Biochemist: The target is a YCII-related domain-containing protein from Bacillota.

Target sequence: MPVYVSLMVNQKPLDASLVARHVSYLKRLDQEGLLVLCGPFIDEPGGMVVFRAGSMDEAKKIAQSDPFIHEGYKTFTLRTMEIADASNDYLL

Starting minibinder: MEMWERAVEEVREIVEASGDEELRAEFAEAAEEFERLVEEFERVFEEEGLSERALDLWLHEQVLVLRVEVERALA

Here is the predicted structure of the unmutated complex.
Amino acid sequence: MPVYVSLMVNQKPLDASLVARHVSYLKRLDQEGLLVLCGPFIDEPGGMVVFRAGSMDEAKKIAQSDPFIHEGYKTFTLRTMEIADASNDYLL
Amino acid sequence: MEMWERAVEEVREIVEASGDEELRAEFAEAAEEFERLVEEFERVFEEEGLSERALDLWLHEQVLVLRVEVERALA
Repeated sequence: MPVYVSLMVNQKPLDASLVARHVSYLKRLDQEGLLVLCGPFIDEPGGMVVFRAGSMDEAKKIAQSDPFIHEGYKTFTLRTMEIADASNDYLL
Repeated sequence: MEMWERAVEEVREIVEASGDEELRAEFAEAAEEFERLVEEFERVFEEEGLSERALDLWLHEQVLVLRVEVERALA
């Protein structure tokens, strides 16, 4: 089953309250069972959120609801990806 | 030492090694401004119950923005 990859690029300086709202958004995704992984990059500005959605249209709505994106602090590109790991025998 | 603190020291080392006095002055001003940002992040993260690990990660991202600006100035 594919996942959606939101790759984010910073547009303007972040502030602490915005980051807190972003973390709340991530906690909601996690509580709904949609969050696969997320985090800021450690070698350059930006980061990613990887999540499950039922369609590209739903995935766009999920990504756009991120306070980072909704409030214009970051822009994103959205990709679909098939997870390759032991669960689907890809690495046998 | 936290990851963001180590990253600040790395940027300071780059600036000092450059020998560029204008960049050194600009970095000193940016560092003072960053100290105020750290205080704001600490206050808000405490109020919102966010972890010390999250604080380290997000402050580190702010240092990376500063590092990109310094590297651009030296290019």

All structures and binding effects here are computed predictions, untested by experiment.

What affinity change is expected from the binder substitutions L37M, E40I and L64I?

Structural biologist: A predicted decrease. I64, on helix 3, keeps the leucine's packing against target I42, E44 and P45. On helix 2, position 40 still grazes target A16, while M37 loses a faint touch on L14. Binder E61 also drops its hydrogen bond to the target's G46 backbone, which may contribute.

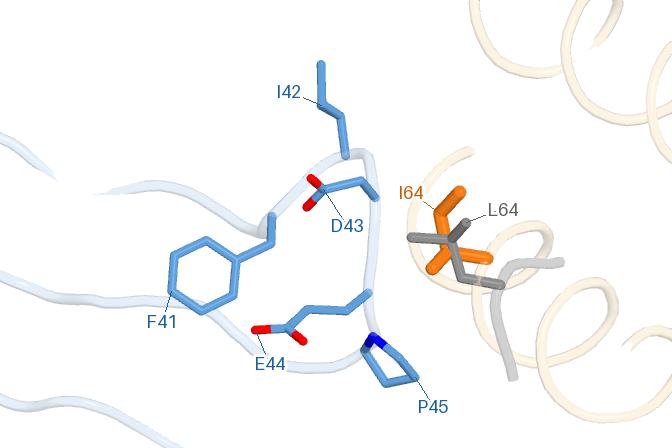
L64I beside target I42, E44 and P45, with old side chains gray, new ones orange and target residues blue. These views use one predicted model apiece and draw its polar contacts as dashes; the discussion ignores those that don't recur across predictions.

Biochemist: Do F41E, E48D and E61K make it a weaker binder?

Structural biologist: Yes, far weaker in the prediction, with no reliable pose. Binder F41 normally covers target D15, A16 and V19, and E48 rests on A20. Binder E61 hydrogen-bonds to target N10 and G46 and forms a salt bridge with K74. Plausibly, lysine repels K74 and glutamate at 41 repels D15.

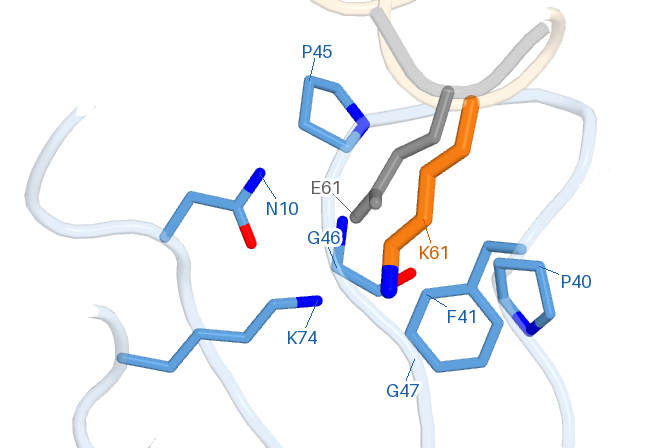
E61K near target N10, G46 and K74, overlaid on the incumbent's pose.

Biochemist: Rank the E40H, F41R, L64Q mutant against the incumbent.

Structural biologist: The incumbent is predicted to bind much more strongly, and the mutant's placement is uncertain. Binder position 40 is peripheral, but F41 and L64 provide hydrophobic packing, near target V19 and P45 respectively, that polar replacements probably cannot supply.

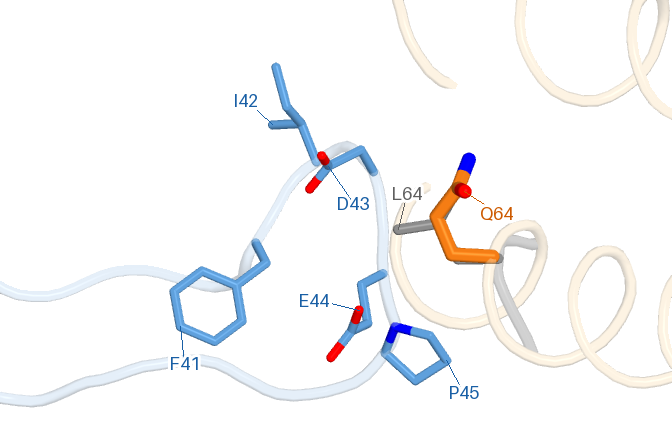
L64Q beside target I42, E44 and P45.

Biochemist: Would L37F, E61M and L64K be an upgrade?

Structural biologist: No, a large predicted downgrade, without a trustworthy pose. Methionine cannot make binder E61's salt bridge, lysine brings charge to L64's packing site, and phenylalanine adds bulk near target L14. Their effects cannot be separated.

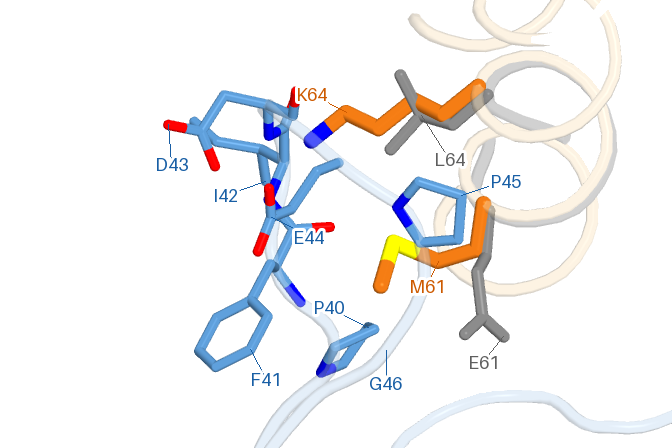
E61M and L64K by target P40 through G46, overlaid on the incumbent's pose.

Biochemist: How should affinity change with E40D, E61K and Q62V?

Structural biologist: It is expected to fall sharply, and the model cannot place this mutant confidently. Lysine again replaces the partner of target K74, while valine may be too short to reach target L14 as binder Q62 does.

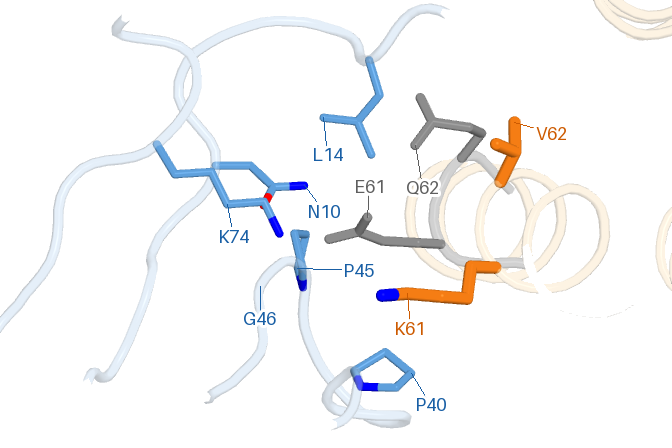
E61K and Q62V near target N10, L14 and K74.

Biochemist: Do E40I, F45W and V65A weaken binding?

Structural biologist: Yes, greatly, by prediction, and no dependable pose emerges. In the incumbent, binder F45 sits on target V19 and binder V65 on target P45. Tryptophan may crowd the former site while alanine underfills the latter.

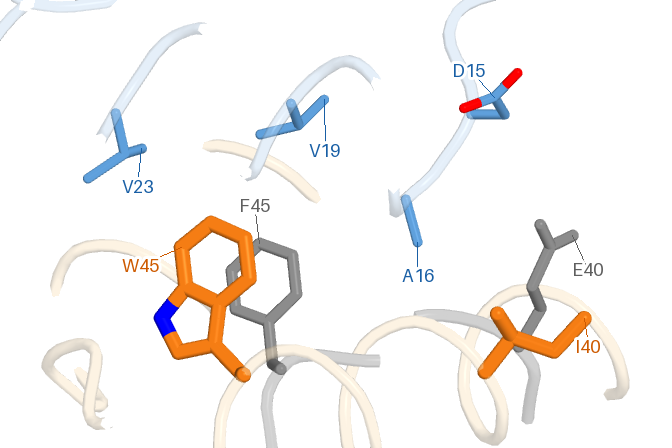
F45W and E40I near target A16 and V19.

Biochemist: Which binds more strongly, the incumbent or the E40T, F45V, E61Q mutant?

Structural biologist: The incumbent, by a wide predicted margin. Binder T40 still grazes target A16, but V45 no longer reaches target V19. Binder Q61 hydrogen-bonds to the target backbone at F41, E44 and G46, yet gives up N10 and the K74 salt bridge. Those backbone bonds apparently cannot offset the losses.

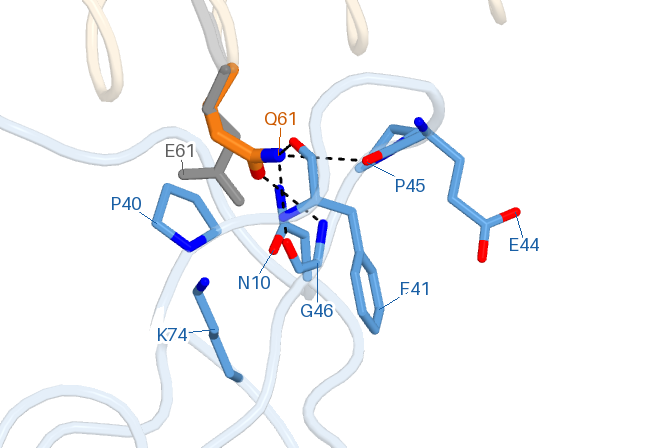
E61Q among target N10, F41, E44, G46 and K74.

Biochemist: Suppose we swap in M1P, V65F and E71R. Is that an upgrade?

Structural biologist: Yes, a large predicted upgrade, making this the incumbent. Binder V65 touched only target P45, whereas F65 also spreads across N10, Q11, K12 and P13. Binder R71, replacing a noncontacting glutamate, pairs with target E44, as does binder R67, which also bonds to the D43 backbone. Binder Q62 gains a bond to target L14's backbone, though E61 loses N10. P1 makes no steady contact, so broader packing and complementary charge are the likely reasons.

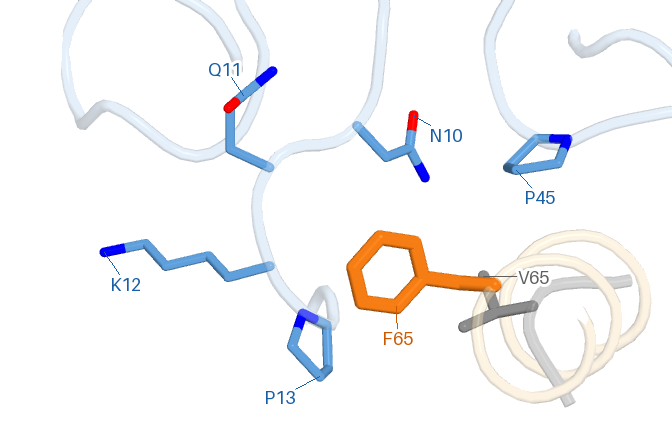
V65F beside target N10 through P13 and P45.

Biochemist: What is the expected effect of F45H, L50T and E61D?

Structural biologist: A steep predicted drop in affinity. Binder H45 loses target V19, and T50, in the loop, loses target V23. Binder D61 bonds to target N10 and G46 but seems too short for K74. The binder's R71 salt bridge also disappears.

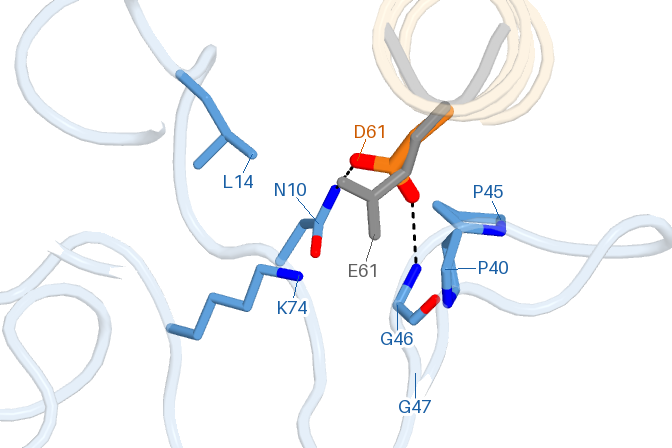
E61D near target N10, G46 and K74.

Biochemist: Do E35D, L50Y and H60N make a weaker binder?

Structural biologist: No, a stronger one in the model, and all three carry forward. The larger binder Y50 covers target A20 as well as V23. Binder N60 trades histidine's packing on target I42 for a hydrogen bond to its backbone, while binder M3 now packs on I42. D35 stays off the interface, suggesting the other substitutions matter more.

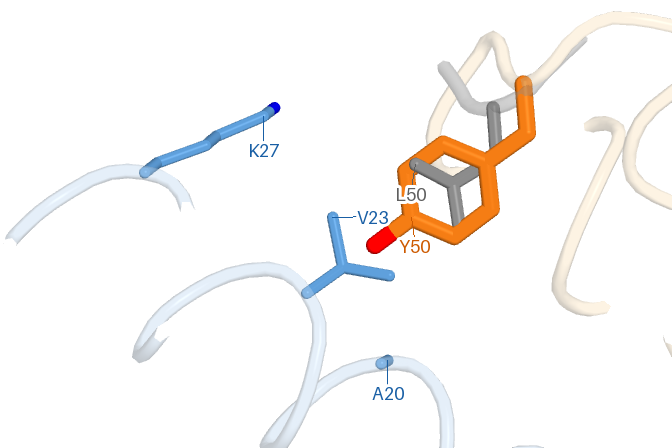
L50Y beside target A20, V23 and K27.

Biochemist: How does L37V, N60R, Q62S rank against the incumbent?

Structural biologist: Far below it in predicted binding. Binder R60 preserves the bond to target I42, but S62 loses both packing and hydrogen bonding to target L14, and V37 loses its light touch on L14 and D15. The shorter side chains probably leave that loop undersupported.

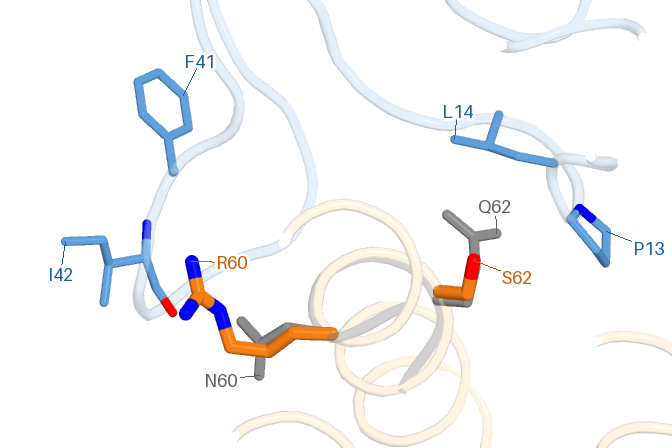
N60R and Q62S near target L14 and I42.

Biochemist: Would F41K, R67N and V68L improve things?

Structural biologist: No, they are a major predicted downgrade, and the binder docks differently. Its K41 leaves target D15, A16 and V19 for I42 and a salt bridge with D43. Binder N67 abandons target D43 and E44, and L68 moves from target P45 to V23. The new salt bridge presumably cannot replace the original interface.

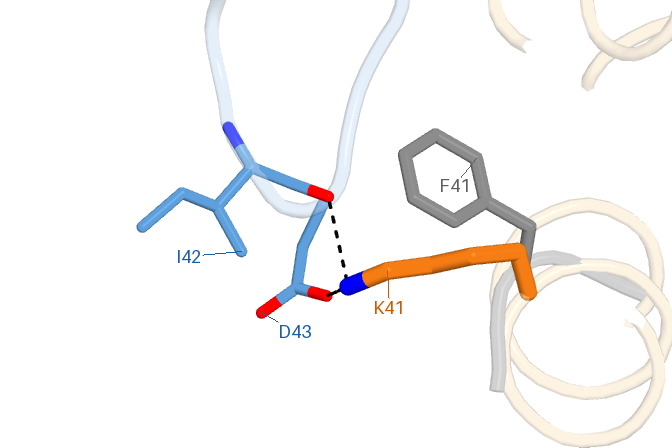
F41K by target I42 and D43, with the incumbent overlaid on the new pose.

Biochemist: What should L37F, E40N and E61H do to affinity?

Structural biologist: Lower it greatly, the prediction says, with no credible pose. Asparagine would relieve the like-charge proximity of binder E40 and target D15, but histidine removes the acid facing target K74, and binder F37 may crowd L14.

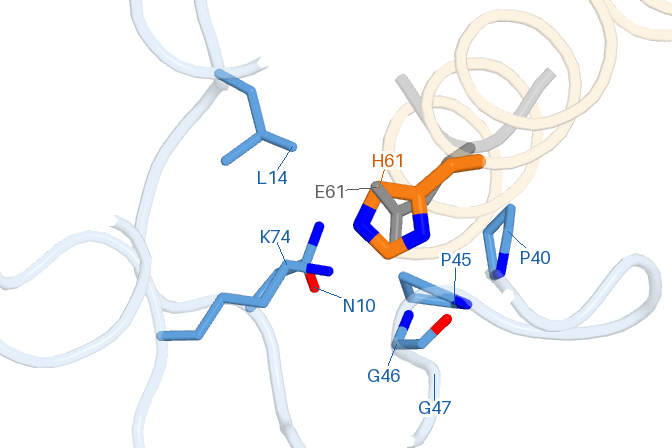
E61H near target G46 and K74, overlaid on the incumbent's pose.

Biochemist: Is binding weaker with F41Y, L57V and V68S?

Structural biologist: No, it is predicted to be stronger, and this becomes the incumbent. Binder Y41 keeps the ring's packing on target D15, A16 and V19, and adds packing and a backbone hydrogen bond at L14. Binder V57 settles on target P40, which leucine only brushed. These gains seem to outweigh the loosening at target P45, which binder S68 merely grazes and F65 leaves, and the loss of R71's salt bridge.

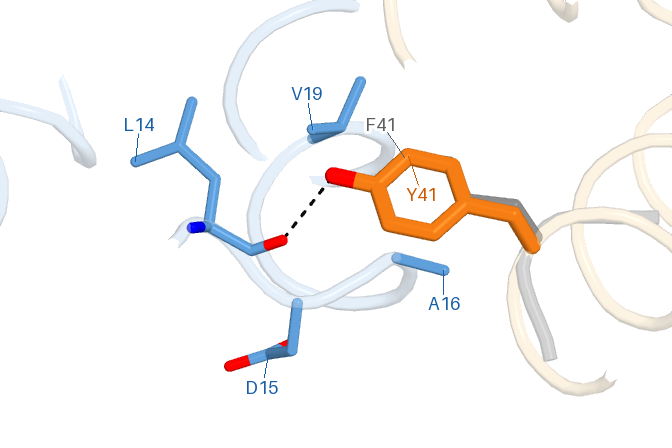
F41Y beside target L14, D15, A16 and V19.

Biochemist: Which is stronger, L37A, L64W, F65I or the incumbent?

Structural biologist: The incumbent is predicted to be far stronger, and the mutant has no convincing pose. Tryptophan may be too large where binder L64 meets target I42 through P45. Isoleucine probably cannot match binder F65's reach across target N10 through P13, nor alanine L37's contact with D15.

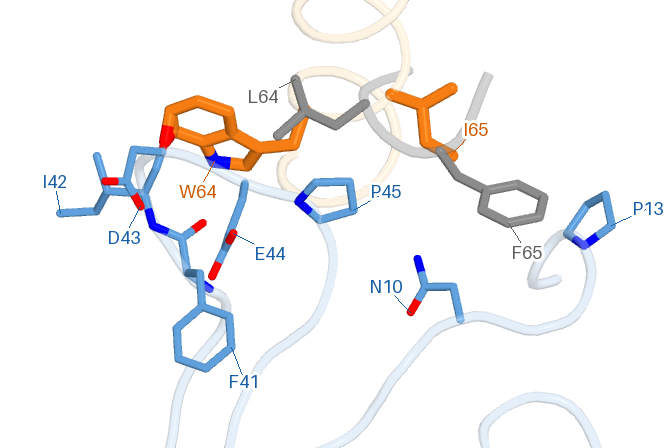
L64W and F65I near target N10, P13 and I42 through P45.

Biochemist: Would swapping in Y41F, V44A and R67D help?

Structural biologist: No, that is a large predicted step down. Binder F41 keeps its packing but lacks the hydroxyl to bond with target L14, and A44 only skims target A16. Binder D67 loses arginine's links to target D43 and E44, which probably repel it. Binder E48 and Y50 also lose their packing on the target helix.

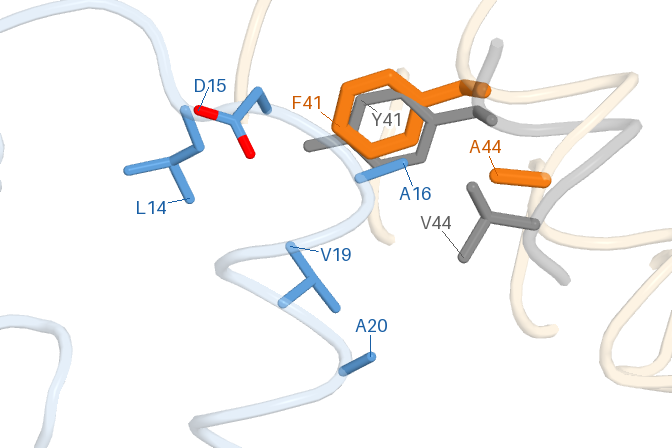
Y41F and V44A near target L14, A16 and V19.

Biochemist: What affinity change is expected from A17E, E40D and E69Q?

Structural biologist: None to speak of in the prediction, so the incumbent stays. Binder positions 17 and 69 make no steady target contact before or after. Binder D40 touches target A16 more lightly, perhaps offset by F65 regaining target P45 and R71 regaining E44.

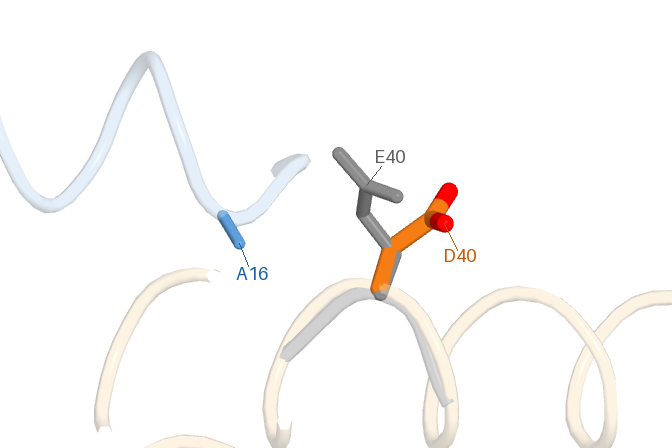
E40D beside target A16.

Biochemist: Which design is best overall, and what does this target want?

Structural biologist: The best carries M1P, E35D, F41Y, L50Y, L57V, H60N, V65F, V68S and E71R. It has a confidently modelled interface and is predicted to bind far better than the start.

Final sequence: PEMWERAVEEVREIVEASGDEELRAEFAEAAEEFDRLVEEYERVFEEEGYSERALDVWLNEQVLFLRSEVRRALA

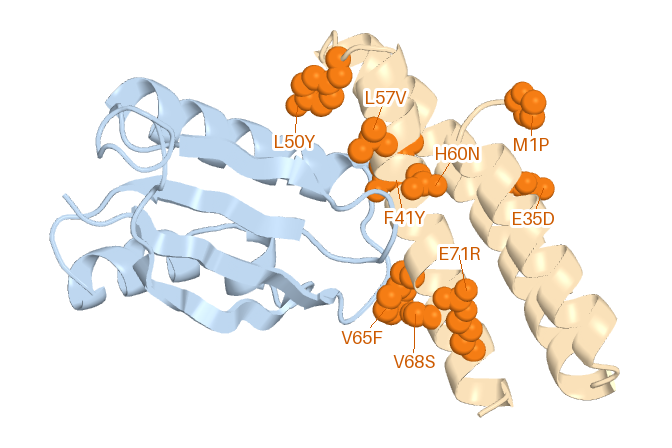
The final complex, with target pale blue, binder pale orange and side chains changed from the start as orange spheres.

Structural biologist: The predictions favor aromatic binder residues on exposed target surfaces: Y41, F45 and Y50 along the stretch from L14 to V23, and F65 across N10 through P13. Binder W58, never varied, packs on target L14, V19, H22, P40 and F68, while leucine suits position 64 against target I42 through P45.

They also favor binder E61 opposite target K74, binder R67 opposite target E44, and backbone hydrogen bonds from Y41 and Q62 to target L14 and from N60 to target I42. They disfavor charge at binder 41, shortening 45 or 62, and replacing E61, L64 or R67. Because substitutions always come in groups, each single-position preference remains an inference.